# Minibinder design against an organic solvent tolerance-like domain

The target was the organic solvent tolerance-like N-terminal domain-containing protein.

Target sequence: MKTVSKFSLFFVGSVLSCAAWADGTLTAAHGGRMVEAAGHRLELVTMEDRVDLYLTDHGDQPVAAEKTKGKVTLLLTTGKVEIPLTPSGGNLLSGAGKAAGGKDVAAVVVVEGLNKPVIARLPAVPQGK

Starting binder: QPESEAERRRRKRMFDRLFPRYQIALRAKAANPGDEAIQRMANRIERGLEDLLFPLEEAEAAQ

Computed backbone of the complex, before any changes:
């Protein structure tokens, strides 16, 4: 009985490795906040002096950013900050701006240059989570 | 359909009036992290601010 269970664990382990790709979880590959909008999955990475926005489709495939542009509006406790985003290679849009304290605040992201404008709303992160 | 300048200014004035209330709500939420009533109030104000940034015409175009 227990020896047979160990062999089953080997097979289960292999299946779980394959299933990890298919679990559909919105996993933040760059340490940012994930949001879905208009058939896209976006990851917003907020730094002190910059924001990065990674574009993927609903199947987690990179979406080329080279013909796109965007804007992030951060609702900081100190005031609203708007940061324009421009292509920065691959599926990345980036913009310089005063984004310190922006990791946990409500934000609105706009991307233009795709089939339709993509507008994504990120809620403020609850304190203690 | 492009928004007129007068409509954009009105939305900005409404946003500027509402934003101080949001700042107060965020401070109250930070001071009371488990208070669901404060959290709901902050969320309502947050949605209102987001709607003022993105009027119905822009939101519909993003579908």
């Amino acid at each position: 009985m227990k020896t047979v269970s160990k062999f089953s664990l080997f097979f289960v382990g292999s299946v779980l490795s394959c299933a990890a790709w298919a679990d559909g979880t919105l996993t933040a590959a760059h340490g940012g906040r994930m949001v879905e909008a208009a058939g896209h999955r976006l990851e917003l990475v907020t730094m002190e002096d910059r924001v990065d926005l990674y574009l993927t489709d609903h199947g987690d495939q990179p979406v080329a950013a080279e013909k796109t542009k965007g804007k992030v509006t951060l609702l900081l406790t100190t005031g609203k900050v708007e940061i324009p985003l421009t292509p920065s290679g691959g599926n990345l849009l980036s913009g310089a701006g005063k984004a310190a304290g922006g990791k946990d605040v409500a934000a609105v992201v706009v991307v233009e240059g795709l089939n339709k404008p993509v507008i994504a709303r990120l809620p403020a992160v609850p304190q203690g989570k | 359909q492009p928004e007129s300048e007068a409509e954009r200014r009105r939305r900005k004035r409404m946003f500027d009036r509402l934003f101080p209330r949001y700042q107060i709500a965020l401070r109250a939420k930070a001071a009371n992290p488990g208070d669901e009533a404060i959290q709901r109030m902050a969320n309502r104000i947050e949605r209102g601010l987001e709607d003022l940034l993105f009027p119905l015409e822009e939101a519909e175009a993003a579908q």

Every structure and binding outcome here came from prediction, and nothing was measured.

## The two binder helices

Step 1. Owing to phenylalanine 15 to tyrosine and alanine 62 to glycine, the predicted complex weakened relative to the parent, the best design so far. In the binder's first helix, Phe15 had rested against target Leu75 and Lys80, while binder Ala62 had no stable contact. The variant could not be placed reliably, so either the added hydroxyl or the helix-loosening glycine may have been responsible.

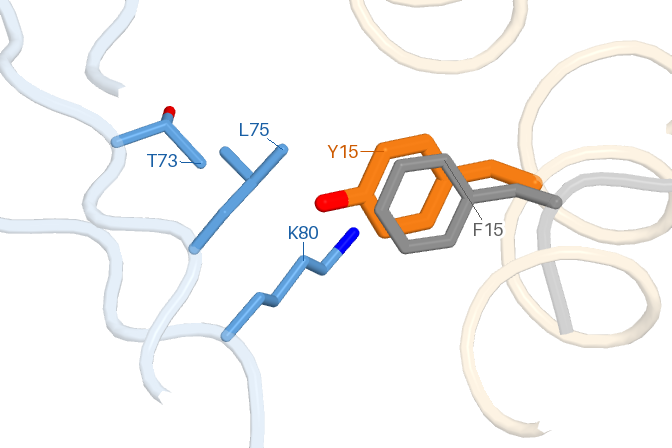
Phenylalanine 15 to tyrosine near target Leu75 and Lys80, with the old side chain gray, the new one orange and target residues blue. Here and below, any dashes link polar atoms that lie close in one sampled model; only those that persist from model to model count as bonds in the text.

Step 2. The variant combining phenylalanine 15 to tyrosine with phenylalanine 19 to leucine was predicted to bind less tightly than the parent. Both rings had covered target Leu75, with Phe19 also reaching target Gly79. The new pose was uncertain, and neither substitution could be singled out.

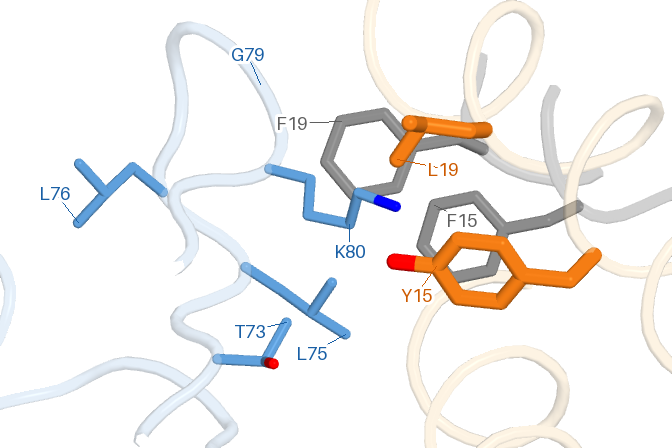
Phenylalanine 19 to leucine and phenylalanine 15 to tyrosine near target Leu75, Gly79 and Lys80.

Step 3. Introduced together, leucine 26 to serine and phenylalanine 54 to isoleucine left predicted binding about the same and were not kept. The binder shifted, Ser26 settled against target Thr77, and Ile54 traded target Val110 for Arg121. New salt bridges to target Lys71 and Arg121 may have offset lost contacts, including that of binder Phe19 with target Leu75.

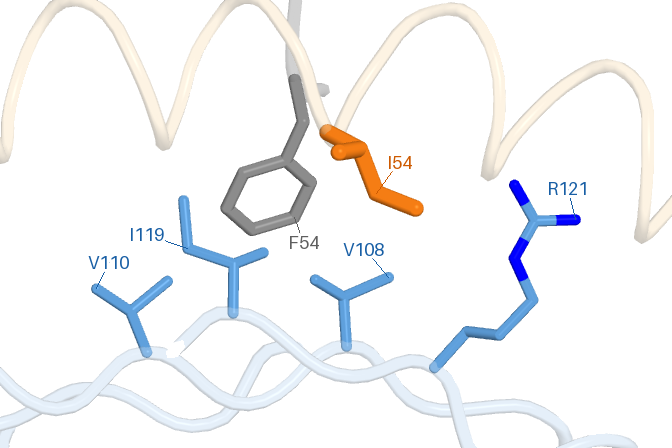
Phenylalanine 54 to isoleucine among target Val108, Val110, Ile119 and Arg121.

Step 4. The substitutions were phenylalanine 15 to histidine and glutamine 63 to histidine, and the computed effect on binding was destabilizing. Binder Gln63 had only grazed target Lys116, making the loss of Phe15 beside target Leu75 the likelier cause, although no dependable pose showed this.

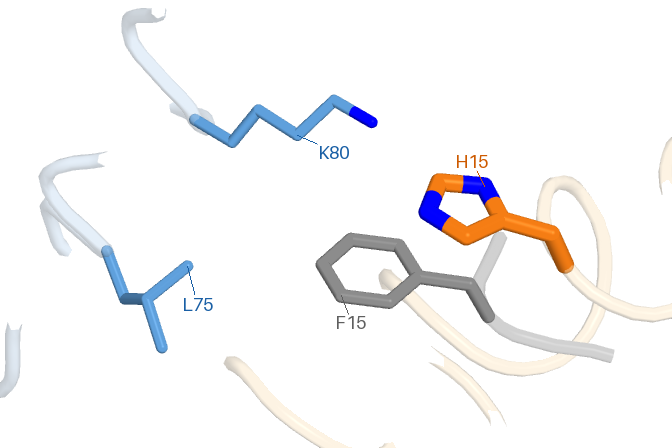
Phenylalanine 15 to histidine beside target Leu75 and Lys80.

Step 5. Upon changing arginine 10 to isoleucine and alanine 42 to leucine, the complex was predicted to form less readily. Neither original residue had touched the target consistently, and the variant's placement was unclear, so the contacts offered no explanation.

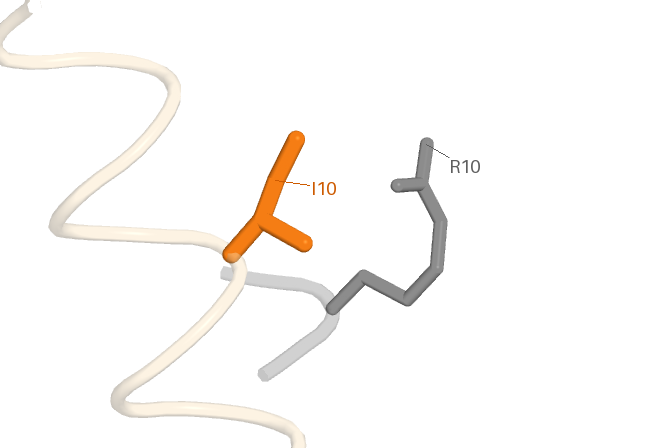
Arginine 10 to isoleucine, with no target residue close enough to draw.

## The target's strands and the loop before Gly79

Step 6. Owing to glutamate 46 to lysine and leucine 53 to lysine, the modelled complex weakened. Binder Glu46 had met target Ala106 and hydrogen-bonded to the backbone of target Ala124, while binder Leu53 lay on target Thr73 and Val108. No reliable pose emerged, but added positive charge plausibly suited neither this largely nonpolar patch nor nearby target Arg121.

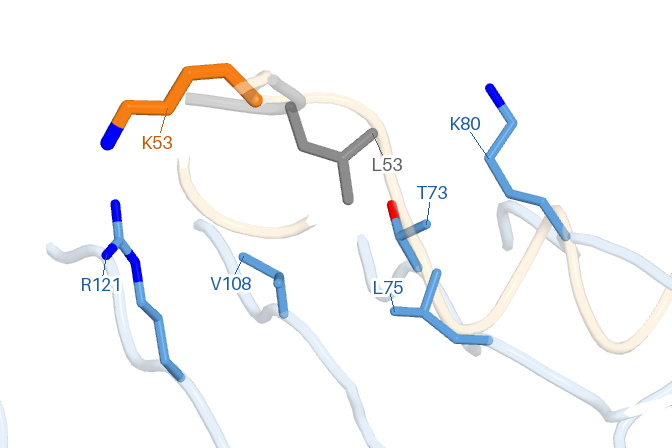
Leucine 53 to lysine near target Thr73, Val108 and Arg121, with the variant laid onto the parent's pose.

Step 7. The variant carrying phenylalanine 15 to aspartate and leucine 53 to isoleucine was predicted to bind more tightly and became the parent. Asp15 replaced ring packing with a salt bridge to target Lys80, while Ile53 left target Thr73 and Val108 and only brushed Leu75. In the shifted pose, binder Arg27 hydrogen-bonded to the backbone of target Thr77. The new charge pair may have helped outweigh the lost packing.

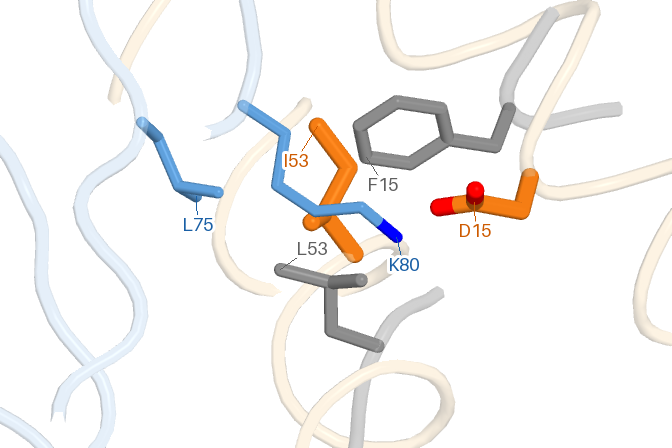
Leucine 53 to isoleucine and phenylalanine 15 to aspartate near target Leu75 and Lys80, with the old binder laid onto the new pose.

Step 8. Glutamine 39 to valine came with glutamate 58 to tyrosine, and the pair was computed to destabilize binding greatly. Binder Gln39 had no lasting contact, but Glu58 had lain against target Ile119 and formed a salt bridge with target Arg121. Neutral tyrosine could not supply that charge, a plausible cause, though the new pose was unresolved.

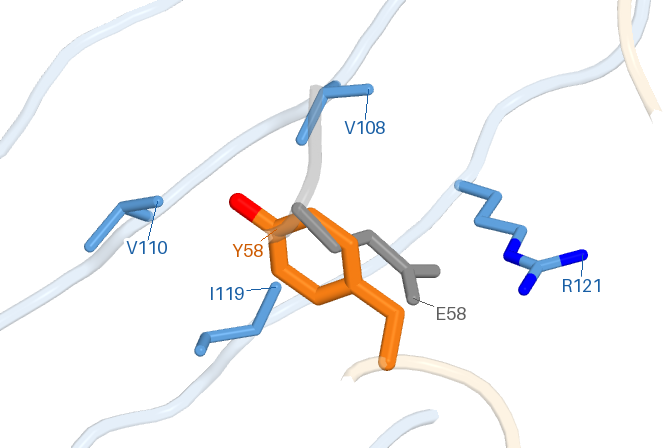
Glutamate 58 to tyrosine near target Ile119 and Arg121, with the variant laid onto the parent's pose.

Step 9. Upon changing phenylalanine 19 to methionine and phenylalanine 54 to tyrosine, the complex was expected to form less readily. Phe19 had covered target Leu75, Gly79 and Lys80, and Phe54 had covered target Ala106, Val108 and Arg121. Packing by both helices was therefore at stake, and without a trustworthy pose it was unclear which suffered.

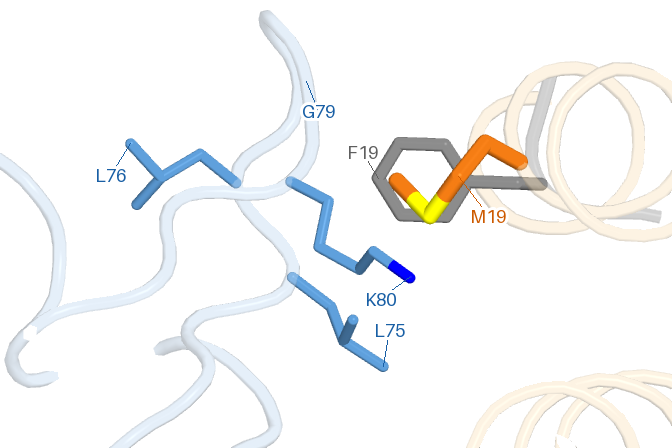
Phenylalanine 19 to methionine near target Leu75, Gly79 and Lys80.

Step 10. Owing to glutamate 7 to alanine and glutamate 58 to valine, the predicted complex weakened sharply. Binder Glu7 had made no regular contact, and the variant could not be positioned with confidence. Two different neutral replacements of Glu58 had now accompanied large losses, suggesting that its bridge to target Arg121 mattered in this parent.

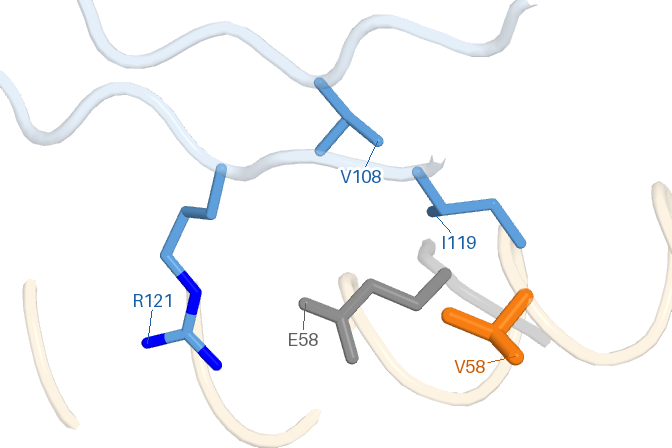
Glutamate 58 to valine near target Val108, Ile119 and Arg121.

Step 11. The variant with phenylalanine 19 to isoleucine and proline 55 to arginine was predicted to bind far more tightly and became the parent. The smaller Ile19 kept only target Lys80 from the ring's contacts, and Arg55 had no steady partner where proline had skimmed target Arg121. The binder moved, bringing its Met14 against target Lys80 and its Gln23 into a hydrogen bond with the backbone of target Thr78. Proline lacks the amide hydrogen that helices use, so its removal may have steadied the second helix, though this was not tested alone.

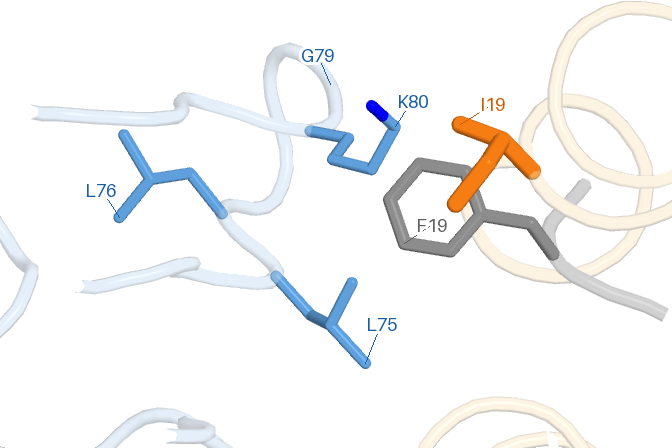
Phenylalanine 19 to isoleucine near target Leu75, Gly79 and Lys80.

Step 12. Built into this parent, isoleucine 19 to tryptophan and phenylalanine 54 to glutamate greatly loosened predicted binding. Ile19 had touched target Lys80, and Phe54 had rested on target Ile119 and Arg121. Tryptophan may have been too bulky, or glutamate too polar for target Ile119, but no firm pose supported either inference.

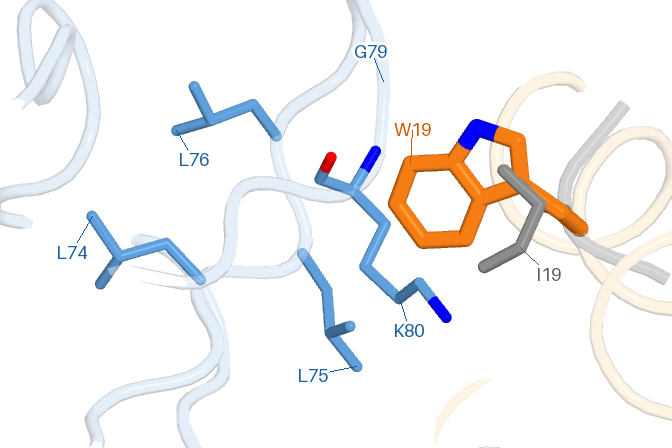
Isoleucine 19 to tryptophan near target Leu75, Gly79 and Lys80.

## The rim and the face of the second helix

Step 13. The substitutions were arginine 11 to isoleucine and glutamate 60 to leucine, and the computed effect on binding was strongly destabilizing. The original residues had lightly touched oppositely charged target Glu82 and Lys71, respectively, whereas neither replacement held a contact. Binder Gln23 also lost its hydrogen bond to target Thr77. Even loose charge pairing may have helped position the binder.

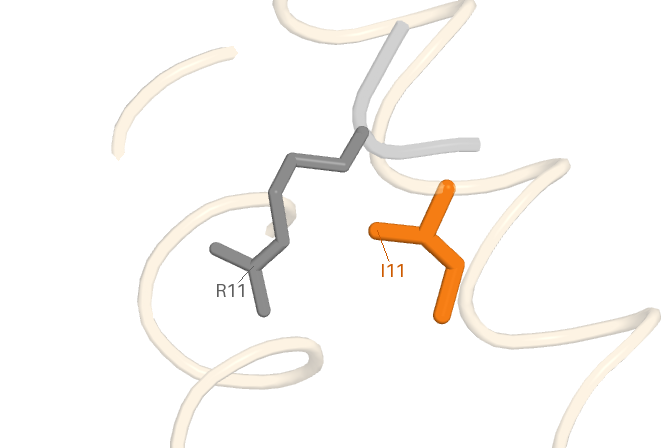
Arginine 11 to isoleucine, with the old binder laid onto the new pose and no target residue near enough to draw.

Step 14. Upon changing leucine 49 to tryptophan and phenylalanine 54 to tyrosine, the complex was predicted to form much less readily. Trp49 kept target Leu75 and reached target Lys80, which binder Met14 released. Tyr54 added target Val108 and Ala120 to the ring's earlier partners. Larger side chains thus touched more of the target without benefit.

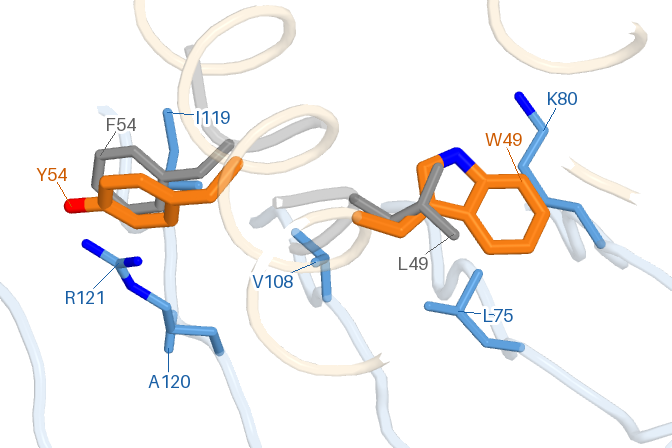
Phenylalanine 54 to tyrosine and leucine 49 to tryptophan near target Leu75, Lys80, Ile119 and Arg121.

Step 15. Owing to glutamate 46 to histidine and phenylalanine 54 to tyrosine, the modelled complex weakened greatly. His46 kept target Ala106 and added Leu75, Tyr54 added target Ala120, and binder Glu57 left target Ile119. Every Tyr54 variant had fared worse, perhaps because its hydroxyl was costly to bury, although each carried another substitution.

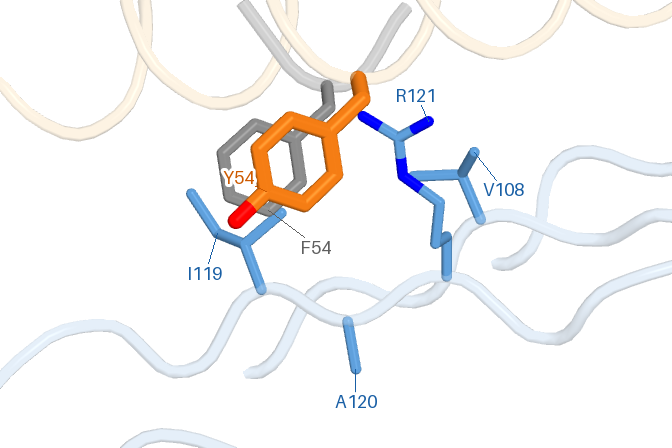
Phenylalanine 54 to tyrosine among target Val108, Ile119, Ala120 and Arg121.

## Around target Lys80 and Arg121

Step 16. The variant with lysine 12 to glutamate and aspartate 15 to phenylalanine was predicted to bind more tightly and became the parent. Lys12 had lacked a steady partner, but Glu12 took over the salt bridge to target Lys80 from Asp15. The restored Phe15 covered target Leu75, Gly79 and Lys80, and binder Ile19 moved onto target Thr78 and Gly79. The gain plausibly came from having charge pairing and ring packing together.

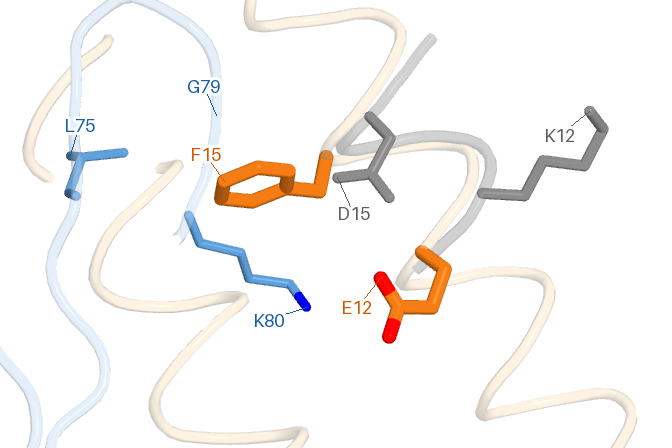
Aspartate 15 to phenylalanine and lysine 12 to glutamate near target Leu75, Gly79 and Lys80, with the old binder laid onto the new pose.

Step 17. Placed in this parent, glutamate 12 to histidine and glutamate 46 to glutamine greatly loosened predicted binding. His12 scarcely reached target Lys80, whereas binder position 46 only skimmed target Leu75 and Ala124 both before and after. The lost salt bridge was therefore the likelier cause.

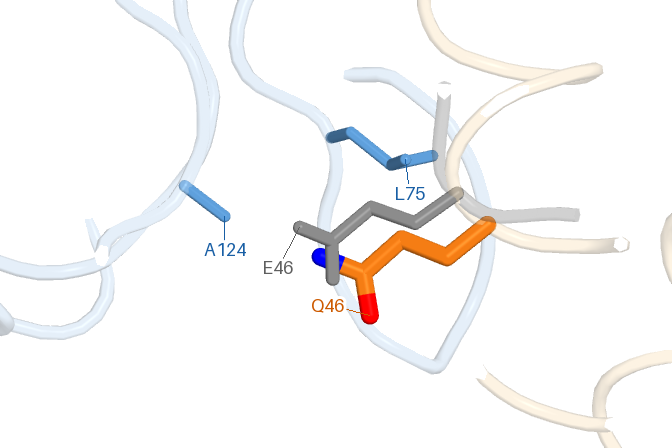
Glutamate 46 to glutamine near target Leu75 and Ala124.

Step 18. Proline 33 to leucine came with aspartate 51 to tryptophan, and the pair was computed to destabilize binding severely. Binder loop position 33 had no stable contact either way. Trp51 leaned on target Arg121 where aspartate had formed a salt bridge, and binder Glu12 lost its bridge to target Lys80. A new bridge from binder Glu50 to target Arg121 apparently did not compensate.

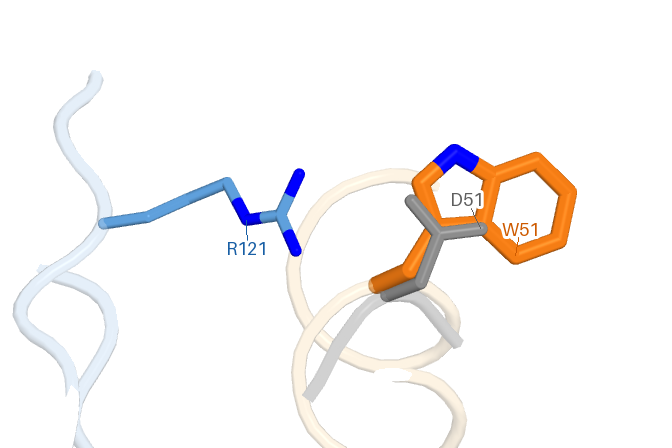
Aspartate 51 to tryptophan beside target Arg121.

## The whole interface

The best design came from step 16. It had a confidently modelled interface and was predicted to bind far better than the start. It carried Glu12, Ile19, Ile53 and Arg55, with position 15 back at phenylalanine.

Final binder: QPESEAERRRRERMFDRLIPRYQIALRAKAANPGDEAIQRMANRIERGLEDLIFRLEEAEAAQ

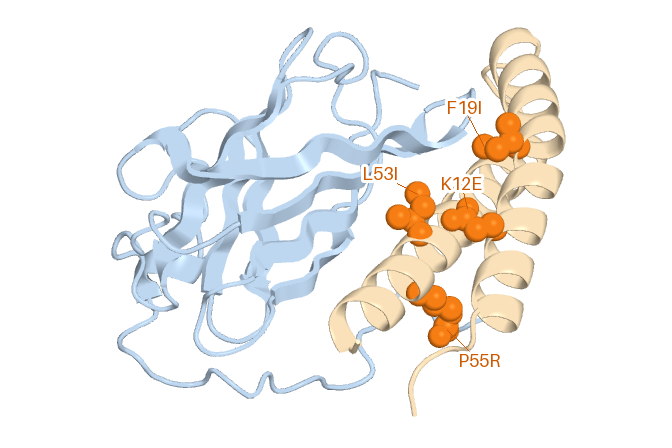
The final complex, with the target pale blue, the binder pale orange and side chains that differ from the start as orange spheres.

The predictions favored a nonpolar center. Binder Phe15, Tyr22, Leu49 and Ile53 surrounded target Leu75, and binder Phe54 covered target Val108 and Ile119. Along the target's loop, they favored a compact residue such as binder Ile19, with binder Gln23 hydrogen-bonding to the backbone of target Thr77.

Around that center they favored acidic partners for the target's positive charges: binder Glu12 for Lys80, binder Asp51 for Arg121, and binder Glu57 and Glu60 for Lys71. Binder Glu58 appeared important in an earlier pose, and a second helix free of Pro55 may also have helped.

The predictions argued against removing the binder's acids at 12, 51, 58 or 60, placing lysines at 46 and 53, putting tyrosine or glutamate at 54, or introducing tryptophan at 19, 49 or 51. Because the substitutions came in pairs, each preference at a single position remained an inference.